The target is ribosome-associated factor Y from Phyllobacteriaceae, possibly a single domain of it.

Target sequence: MSKLTIAYRNLDSSPAIEEQVAERFADLEKLGAHIESCDAVIEASDRRQVSGREFTVRLKIGVPGPDIEVERRIGRSEPAPDVNQAIREAFDVARRAILERKPR

Starting minibinder: ESFAERLARRFGELGELLRGSGGLSVEAIERFIARAPEAARAAVARLFRRLRRLPPASVVSVSVRIRRRTYTYTALKDEDGNYGYALQITFN

Co-folded model of the target and the binder:
Amino acid sequence: MSKLTIAYRNLDSSPAIEEQVAERFADLEKLGAHIESCDAVIEASDRRQVSGREFTVRLKIGVPGPDIEVERRIGRSEPAPDVNQAIREAFDVARRAILERKPR
Amino acid sequence: ESFAERLARRFGELGELLRGSGGLSVEAIERFIARAPEAARAAVARLFRRLRRLPPASVVSVSVRIRRRTYTYTALKDEDGNYGYALQITFN
């Protein structure tokens, strides 16, 4: 039984965000690495500055051994930053980290 | 047991973040309720009504099972009276 925790900073909750995170977490679980948990923190830069906002996604994934920790930021240097891109990229990094830990 | 310790027991290191997430406005709380899955919406609304009547440093939760997932909504009123929330999904 695994547990996903989603927390927001400076950004309203969203069913779309929650479903994307839940789906991507379920995809990680399919890798067979005995994932026990994931803490996902989704943060936007200052809410009063809508244009050019940065989004940061932090993942802390509980696996046997040390936790896997990922941080991905998508900011104003991107052509069209959005939180979905930040989520996708954070989980891509997490997937890679999990696969690199699996014993042969 | 302090409020910080109670949150750490439930959320580990996230407990500090939930206490410092900034206050939710009334409008943000209303949006959070409206954005909850239909099956959970009334329960989440009741959760915030209960929390409003509680003193600072209070935390309340409700769980709703939707298909193969259990959604646990936690709302808190921190030591300064600011509202926060978290969602936990347990996969069954």
């Amino acid at each position: 039984m695994s547990k996903l925790t989603i927390a927001y900073r400076n950004l309203d909750s969203s069913p779309a965000i929650e479903e994307q995170v839940a789906e991507r977490f379920a995809d990680l679980e399919k890798l067979g690495a005995h994932i026990e948990s994931c803490d996902a923190v989704i943060e936007a830069s200052d809410r009063r500055q809508v244009s050019g906002r940065e989004f940061t996604v932090r993942l802390k994934i509980g696996v046997p051994g040390p936790d896997i920790e990922v941080e991905r930021r998508i900011g104003r240097s991107e052509p069209a930053p959005d939180v979905n891109q930040a989520i996708r990229e954070a989980f891509d990094v997490a997937r890679r980290a999990i696969l690199e830990r699996k014993p042969r | 047991e302090s409020f910080a310790e109670r949150l750490a027991r439930r959320f580990g290191e996230l407990g500090e973040l939930l206490r410092g997430s900034g206050g939710l406005s009334v409008e943000a709380i209303e949006r959070f309720i409206a954005r909850a899955p239909e099956a959970a919406r009334a329960a989440v609304a009741r959760l915030f009504r209960r929390l409003r009547r509680l003193p600072p440093a209070s935390v309340v939760s409700v769980s709703v099972r939707i298909r193969r997932r259990t959604y646990t909504y936690t709302a808190l009123k921190d030591e300064d009276g600011n509202y926060g929330y978290a969602l936990q999904i347990t996969f069954n």

All structures and binding effects here are computed, not measured.

The first mutant changes L to F at position 87 and F to Y at position 91, both in the binder's third strand, and comes out far behind the start in the prediction. F87 keeps the leucine's backbone hydrogen bond to target I6 and its contact with E18, and adds packing against I6. F91 bonds to the backbone of target S2 and lies against L4, A22 and F25, whereas Y91 only grazes M1 and A22. Binder L17 also loses target R9, and binder R69 its salt bridge to E19. A hydroxyl may be unwelcome in the hydrophobic patch around position 91, though either substitution could contribute. The start remains the working design.

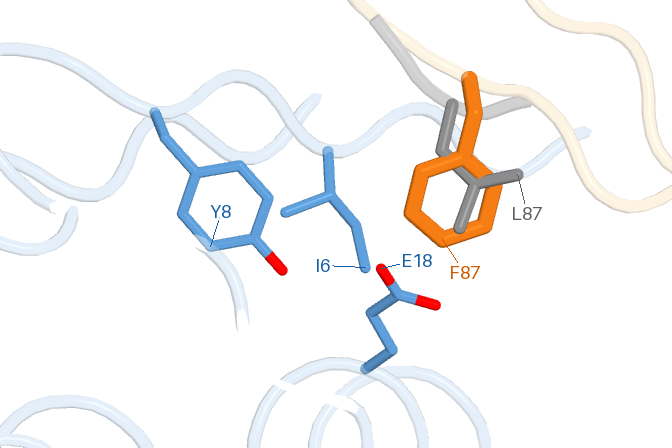
L to F at binder position 87, with the old side chain in gray, the new one in orange and target I6, Y8 and E18 in blue. The close-ups each come from a single predicted structure, whose polar contacts are dashed; the description keeps to bonds found in a majority of the models.

Pairing L to A at position 18 with Y to D at position 85 gives a much poorer predicted binder. L18, in the binder's second helix, only brushes target A7, while Y85, in the third strand, rests against target Y8 and S13. The mutant cannot be placed reliably on the target. Trading a broad ring for a short acid probably removes useful packing, but alanine could also weaken the binder's own fold.

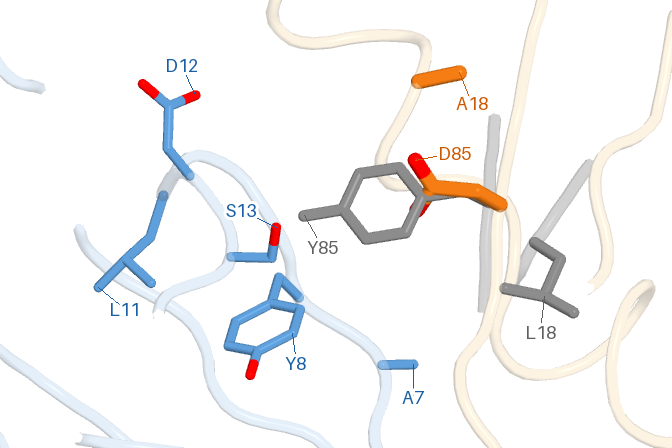
Y to D at position 85 and L to A at position 18, with target A7, Y8, L11, D12 and S13.

S to W at position 21, in the loop after the second helix, is expected to hurt. The serine hardly reaches target R9, and the tryptophan packs against it, but binder I89 loses its packing against target L4. Accommodating the bulky ring may shift the binder enough to disturb its third strand.

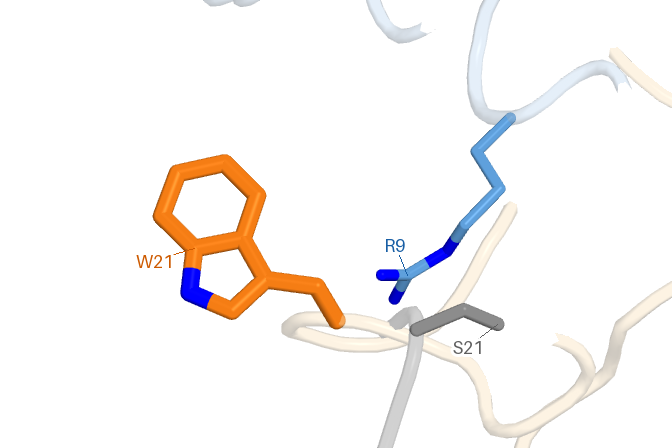
S to W at position 21 beside target R9, with the old binder overlaid on the new pose.

With L to E at position 14 and F to E at position 32, the design falls far behind in the prediction. L14, in the second helix, covers T5 and D39 on the target's sheet, and F32, in the third helix, meets target S13. No dependable complex emerges with the glutamates. Both replace hydrophobic surface with charge, and E14 would plausibly be repelled by target D39.

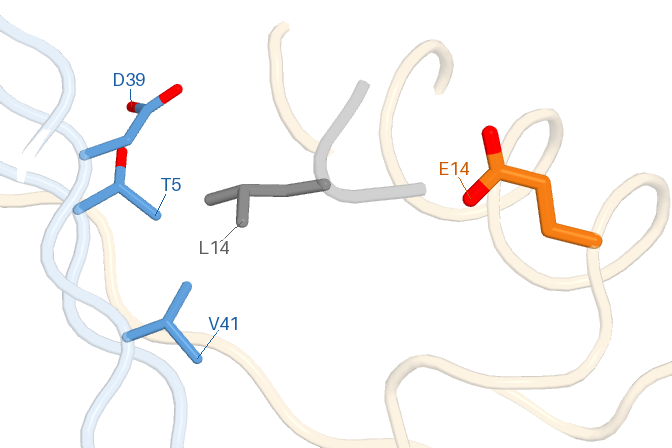
L to E at position 14 near target T5, D39 and V41, with the mutant overlaid on the earlier pose.

L to M at position 18 together with T to Y at position 90 leaves predicted binding about the same. Methionine gives up the leucine's faint touch on target A7. In the third strand, T90 lies against target M1, while Y90 lies against K3 instead, and binder L17 gains a backbone hydrogen bond to target R9. Both positions seem to tolerate these replacements, but neither substitution is kept.

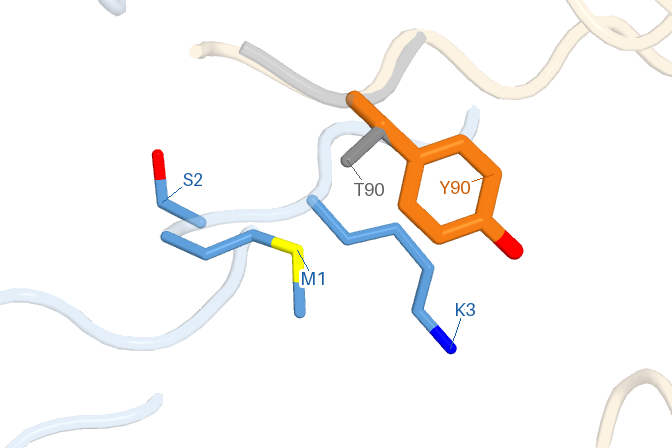
T to Y at position 90, with target M1, S2 and K3.

The next mutant, R to I at position 31 with R to K at position 69, is expected to hurt badly. R31, in the third helix, packs against target D12 and forms a salt bridge with it, and R69, in the second strand, pairs with target E19. The mutant has no trustworthy placement. Isoleucine cannot make a salt bridge, and lysine keeps the charge but has less reach and fewer hydrogen bond donors, so either could be responsible.

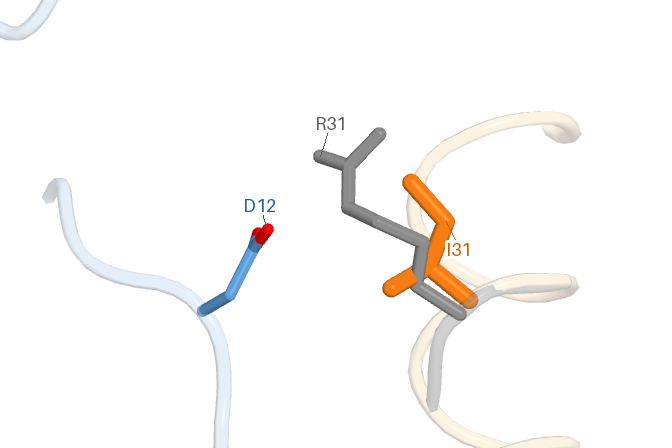
R to I at position 31 beside target D12, with the mutant superimposed on the earlier pose.

Q to A at position 88 makes a far poorer predicted binder on its own. The glutamine both hydrogen bonds to target T5 and packs against it, and it sits between binder L87 and I89, whose backbones pair with the target's strand. With alanine, the prediction finds no convincing complex. This suggests that the strand pairing needs support from a side chain reaching across to T5.

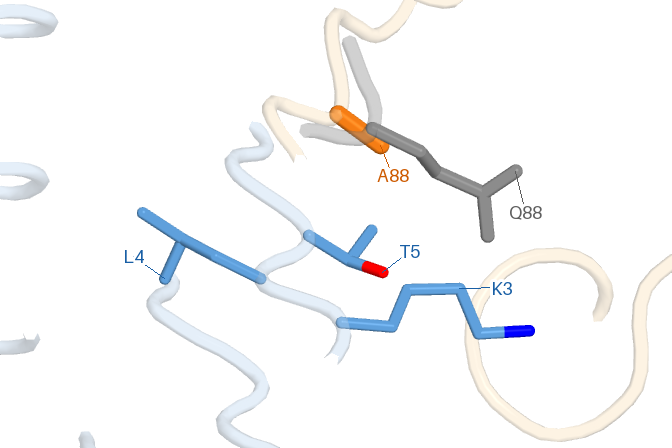
Q to A at position 88 with target K3, L4 and T5, the mutant set onto the earlier pose.

Combining L to E at position 17 with Q to Y at position 88 also comes out far behind in the prediction. L17, in the second helix, contacts target R9 and V41, and Q88 holds T5. The mutant's position is too uncertain to read new contacts from. A rigid tyrosine may be unable to reproduce the glutamine's hydrogen bond, which would fit the alanine result, but the glutamate's share is not separated here.

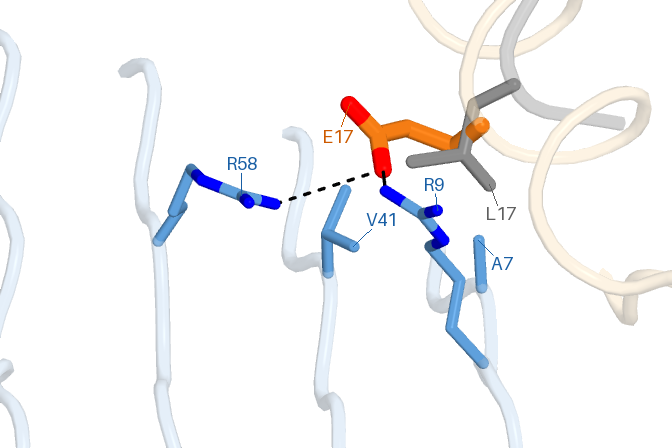
L to E at position 17, with target A7, R9, V41 and R58.

L to I at position 24, in the loop between the second and third helices, comes out ahead in the prediction. Neither side chain has a consistent contact with the target. Nearby, however, binder L17 and R19 gain backbone hydrogen bonds to target R9, and binder G22 pairs with the backbone of target N10. Isoleucine branches closer to the main chain and may favor a loop shape that presents these groups. This mutant becomes the working design.

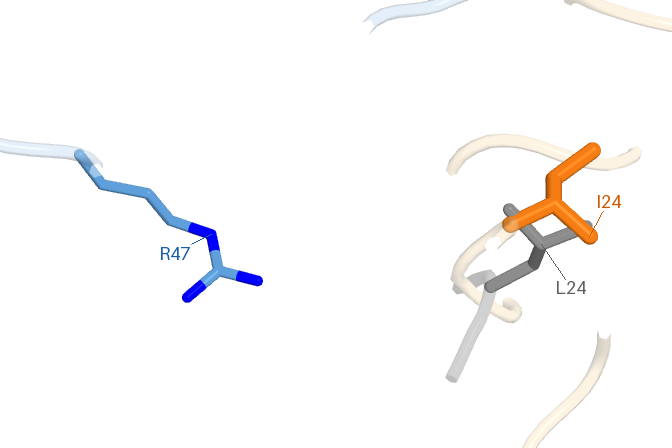
L to I at position 24, with target R47.

Adding L to I at position 14 and N to Q at position 92 is expected to help. I14 keeps the leucine's contacts with target T5 and D39 and also reaches V41. At the binder's C terminus, N92 skims target M1, and Q92 has no lasting contact. A closer hydrophobic fit on the sheet is the likelier explanation, though neither substitution is tested alone. Both join I24 in the working design.

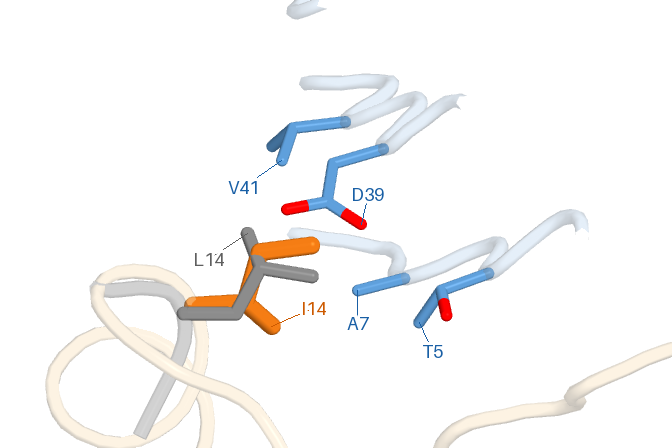
L to I at position 14, with target T5, A7, D39 and V41.

F to Q at position 91 yields a much poorer predicted binder. The phenylalanine ring sits where L4 on the target's strand meets A22 and F25 on its helix, and with glutamine no reliable arrangement is found. A flexible polar side chain is probably a poor match for that patch, in keeping with the earlier mutant that carries tyrosine here.

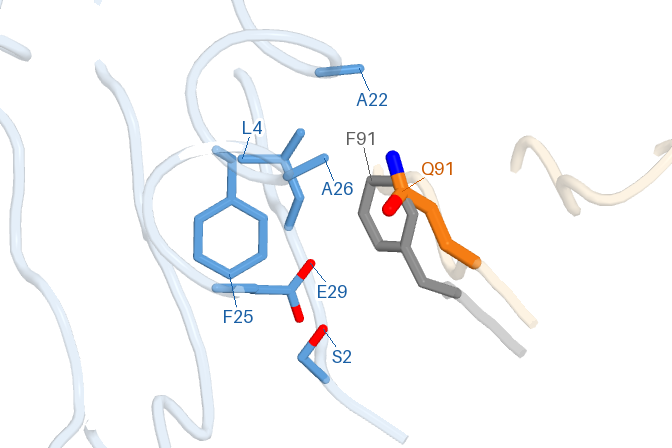
F to Q at position 91, with target S2, L4, A22, F25, A26 and E29.

G to E at position 20 plus F to Y at position 32 comes out behind in the prediction. Locally little changes: loop residue 20 still just grazes target R9, and the ring at 32 still meets target S13. Binder I14 picks up target A7, but the backbone hydrogen bonds from binder L17, R19 and G22 to target R9 and N10 disappear. Glycine may allow a loop conformation that glutamate resists, although an effect of the tyrosine cannot be excluded.

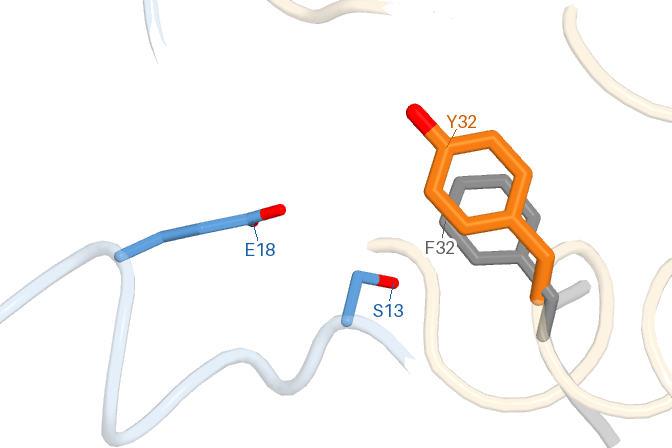
F to Y at position 32, with target S13 and E18.

Taken alone, L to E at position 17 is expected to hurt a great deal. The glutamate retains the leucine's backbone hydrogen bond to target R9 and its packing against R9 and V41, and adds salt bridges to R9 and R58. Binder I14 also gains target A7. Against that, binder F11 loses target T5, and binder R19 and G22 lose their backbone bonds to R9 and N10. The contacts do not fully explain so large a drop, but stripping water from a carboxylate may cost more than the salt bridges return.

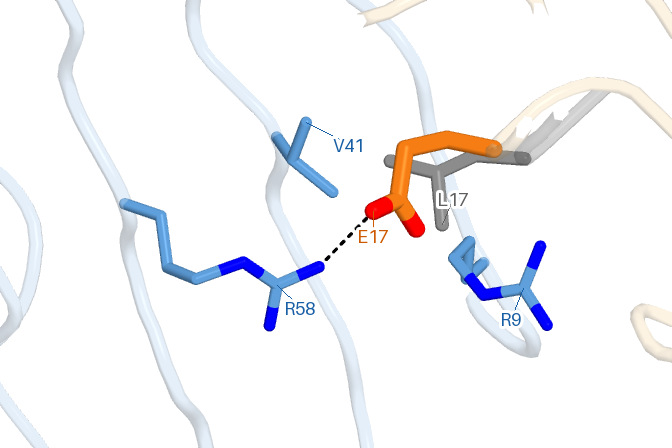
L to E at position 17, with target R9, V41 and R58.

When L to E at position 17 comes with A to L at position 36, the result is a better predicted binder than the working design. E17 again adds salt bridges to target R9 and R58. A36, in the loop after the third helix, has no regular target contact, whereas L36 rests on P15 at the start of the target's helix. Binder G23 gains backbone hydrogen bonding to target S13, while binder G22 loses N10 and binder R31 loses its salt bridge to D12. Only L36 distinguishes this mutant from the previous one, so it accounts for the reversal, perhaps by seating the binder against the proline's nonpolar ring. Whether E17 helps in its company is untested. Both are carried forward.

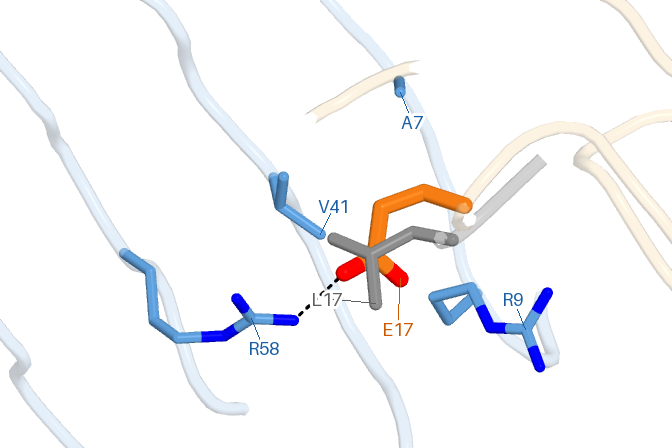
L to E at position 17, shown among target A7, R9, V41 and R58.

R to L at position 69 lands far behind this new working design in the prediction. Arginine supplies the salt bridge to E19 on the target's helix, and the leucine mutant has no credible docked position. A shorter, uncharged side chain cannot pair with that acid, so the bridge appears important. The lysine in the earlier double mutant may have fallen short too, but it is never tested separately.

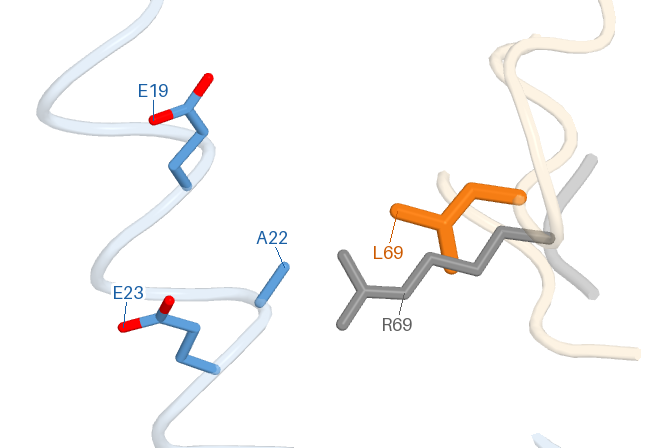
R to L at position 69, with target E19, A22 and E23.

L to F at position 87 alongside F to I at position 91 is expected to hurt severely. The original residues bond to the backbone of target I6 and S2, with L87 against E18 and F91 against L4, A22 and F25. The mutant's complex is too uncertain to interpret. Isoleucine is hydrophobic but may lack the ring's reach and flat face. F87 appears in both this mutant and the first, however, so it remains a suspect as well.

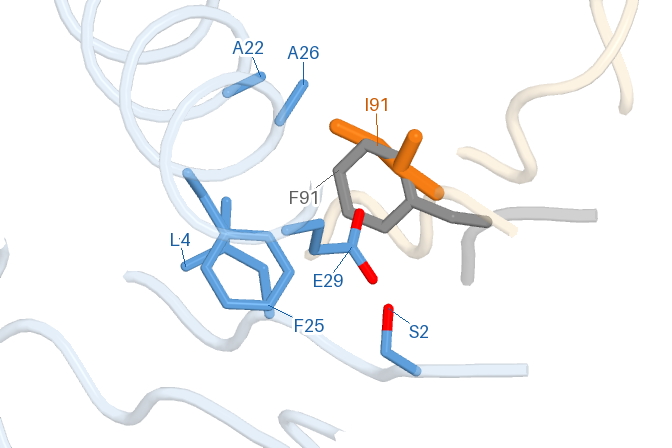
F to I at position 91 near target L4, A22 and F25, with the mutant overlaid on the earlier pose.

A to E at position 86 with L to E at position 87 produces a far poorer predicted binder. A86 only brushes target I6, while L87 pairs with that residue's backbone and leans on E18. The prediction cannot settle on a placement for the mutant. Adjacent acids could repel target E18 and unsettle the binder's pairing strand.

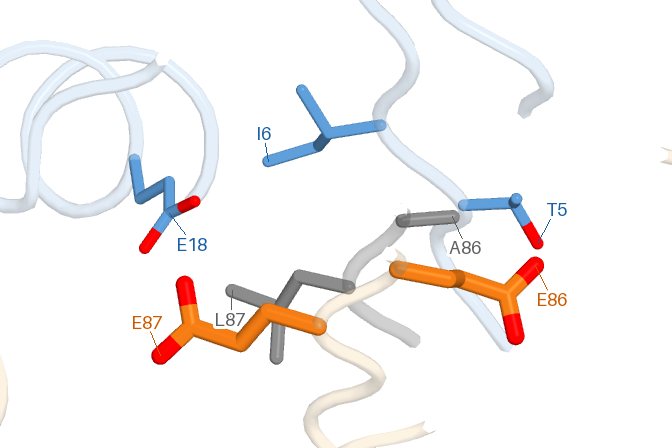
L to E at position 87 and A to E at position 86 near target T5, I6 and E18, with the mutant superimposed on the earlier pose.

The best design overall carries L to I at position 14, L to E at position 17, L to I at position 24, A to L at position 36 and N to Q at position 92. It is a far better predicted binder than the start, and its interface is modelled with confidence.

Final sequence: ESFAERLARRFGEIGEELRGSGGISVEAIERFIARLPEAARAAVARLFRRLRRLPPASVVSVSVRIRRRTYTYTALKDEDGNYGYALQITFQ

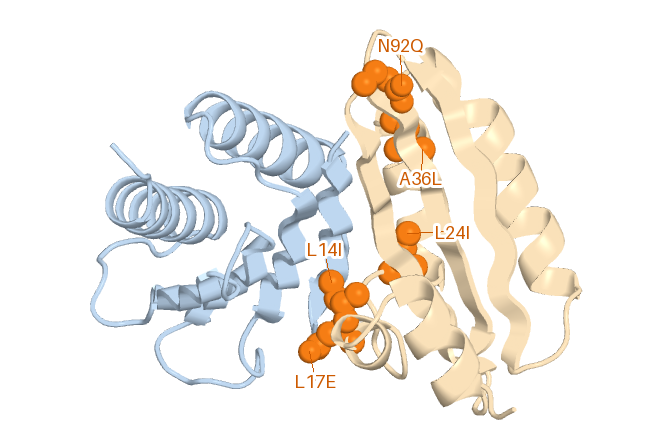
The whole final complex, with the target in pale blue, the binder in pale orange and side chains that differ from the start as orange spheres.

For this target, the predictions favor a binder strand whose positions 87, 89 and 91 pair with the backbone of target I6, L4 and S2. Along it, they favor phenylalanine at 91 for the patch of target L4, A22 and F25, and glutamine at 88 for target T5. Arginine at 69, facing target E19, has equally direct support. Leucine at 87 and tyrosine at 85, near target E18 and Y8, also look worth keeping, though that evidence comes from paired substitutions.

Beyond the strand, the favored design puts a branched hydrophobic residue at 14 on the target's sheet, phenylalanine at 32 along target S13 to P15, and leucine at 36 on P15. Isoleucine at 24 and glycine at 20 appear to help the binder's loop offer its backbone to the target around R9. Binder E13 and E17 meet the target's basic K60, R9 and R58, but E17 comes out ahead only together with L36.

The predictions argue against polar replacements at 91, trimming 88 to alanine, removing the charge at 69 and adding tryptophan at 21. Less directly, they discourage acids at 14, 20, 32 and 85 to 87. Any newly modelled contact, even a salt bridge, should be weighed against what the rest of the interface loses.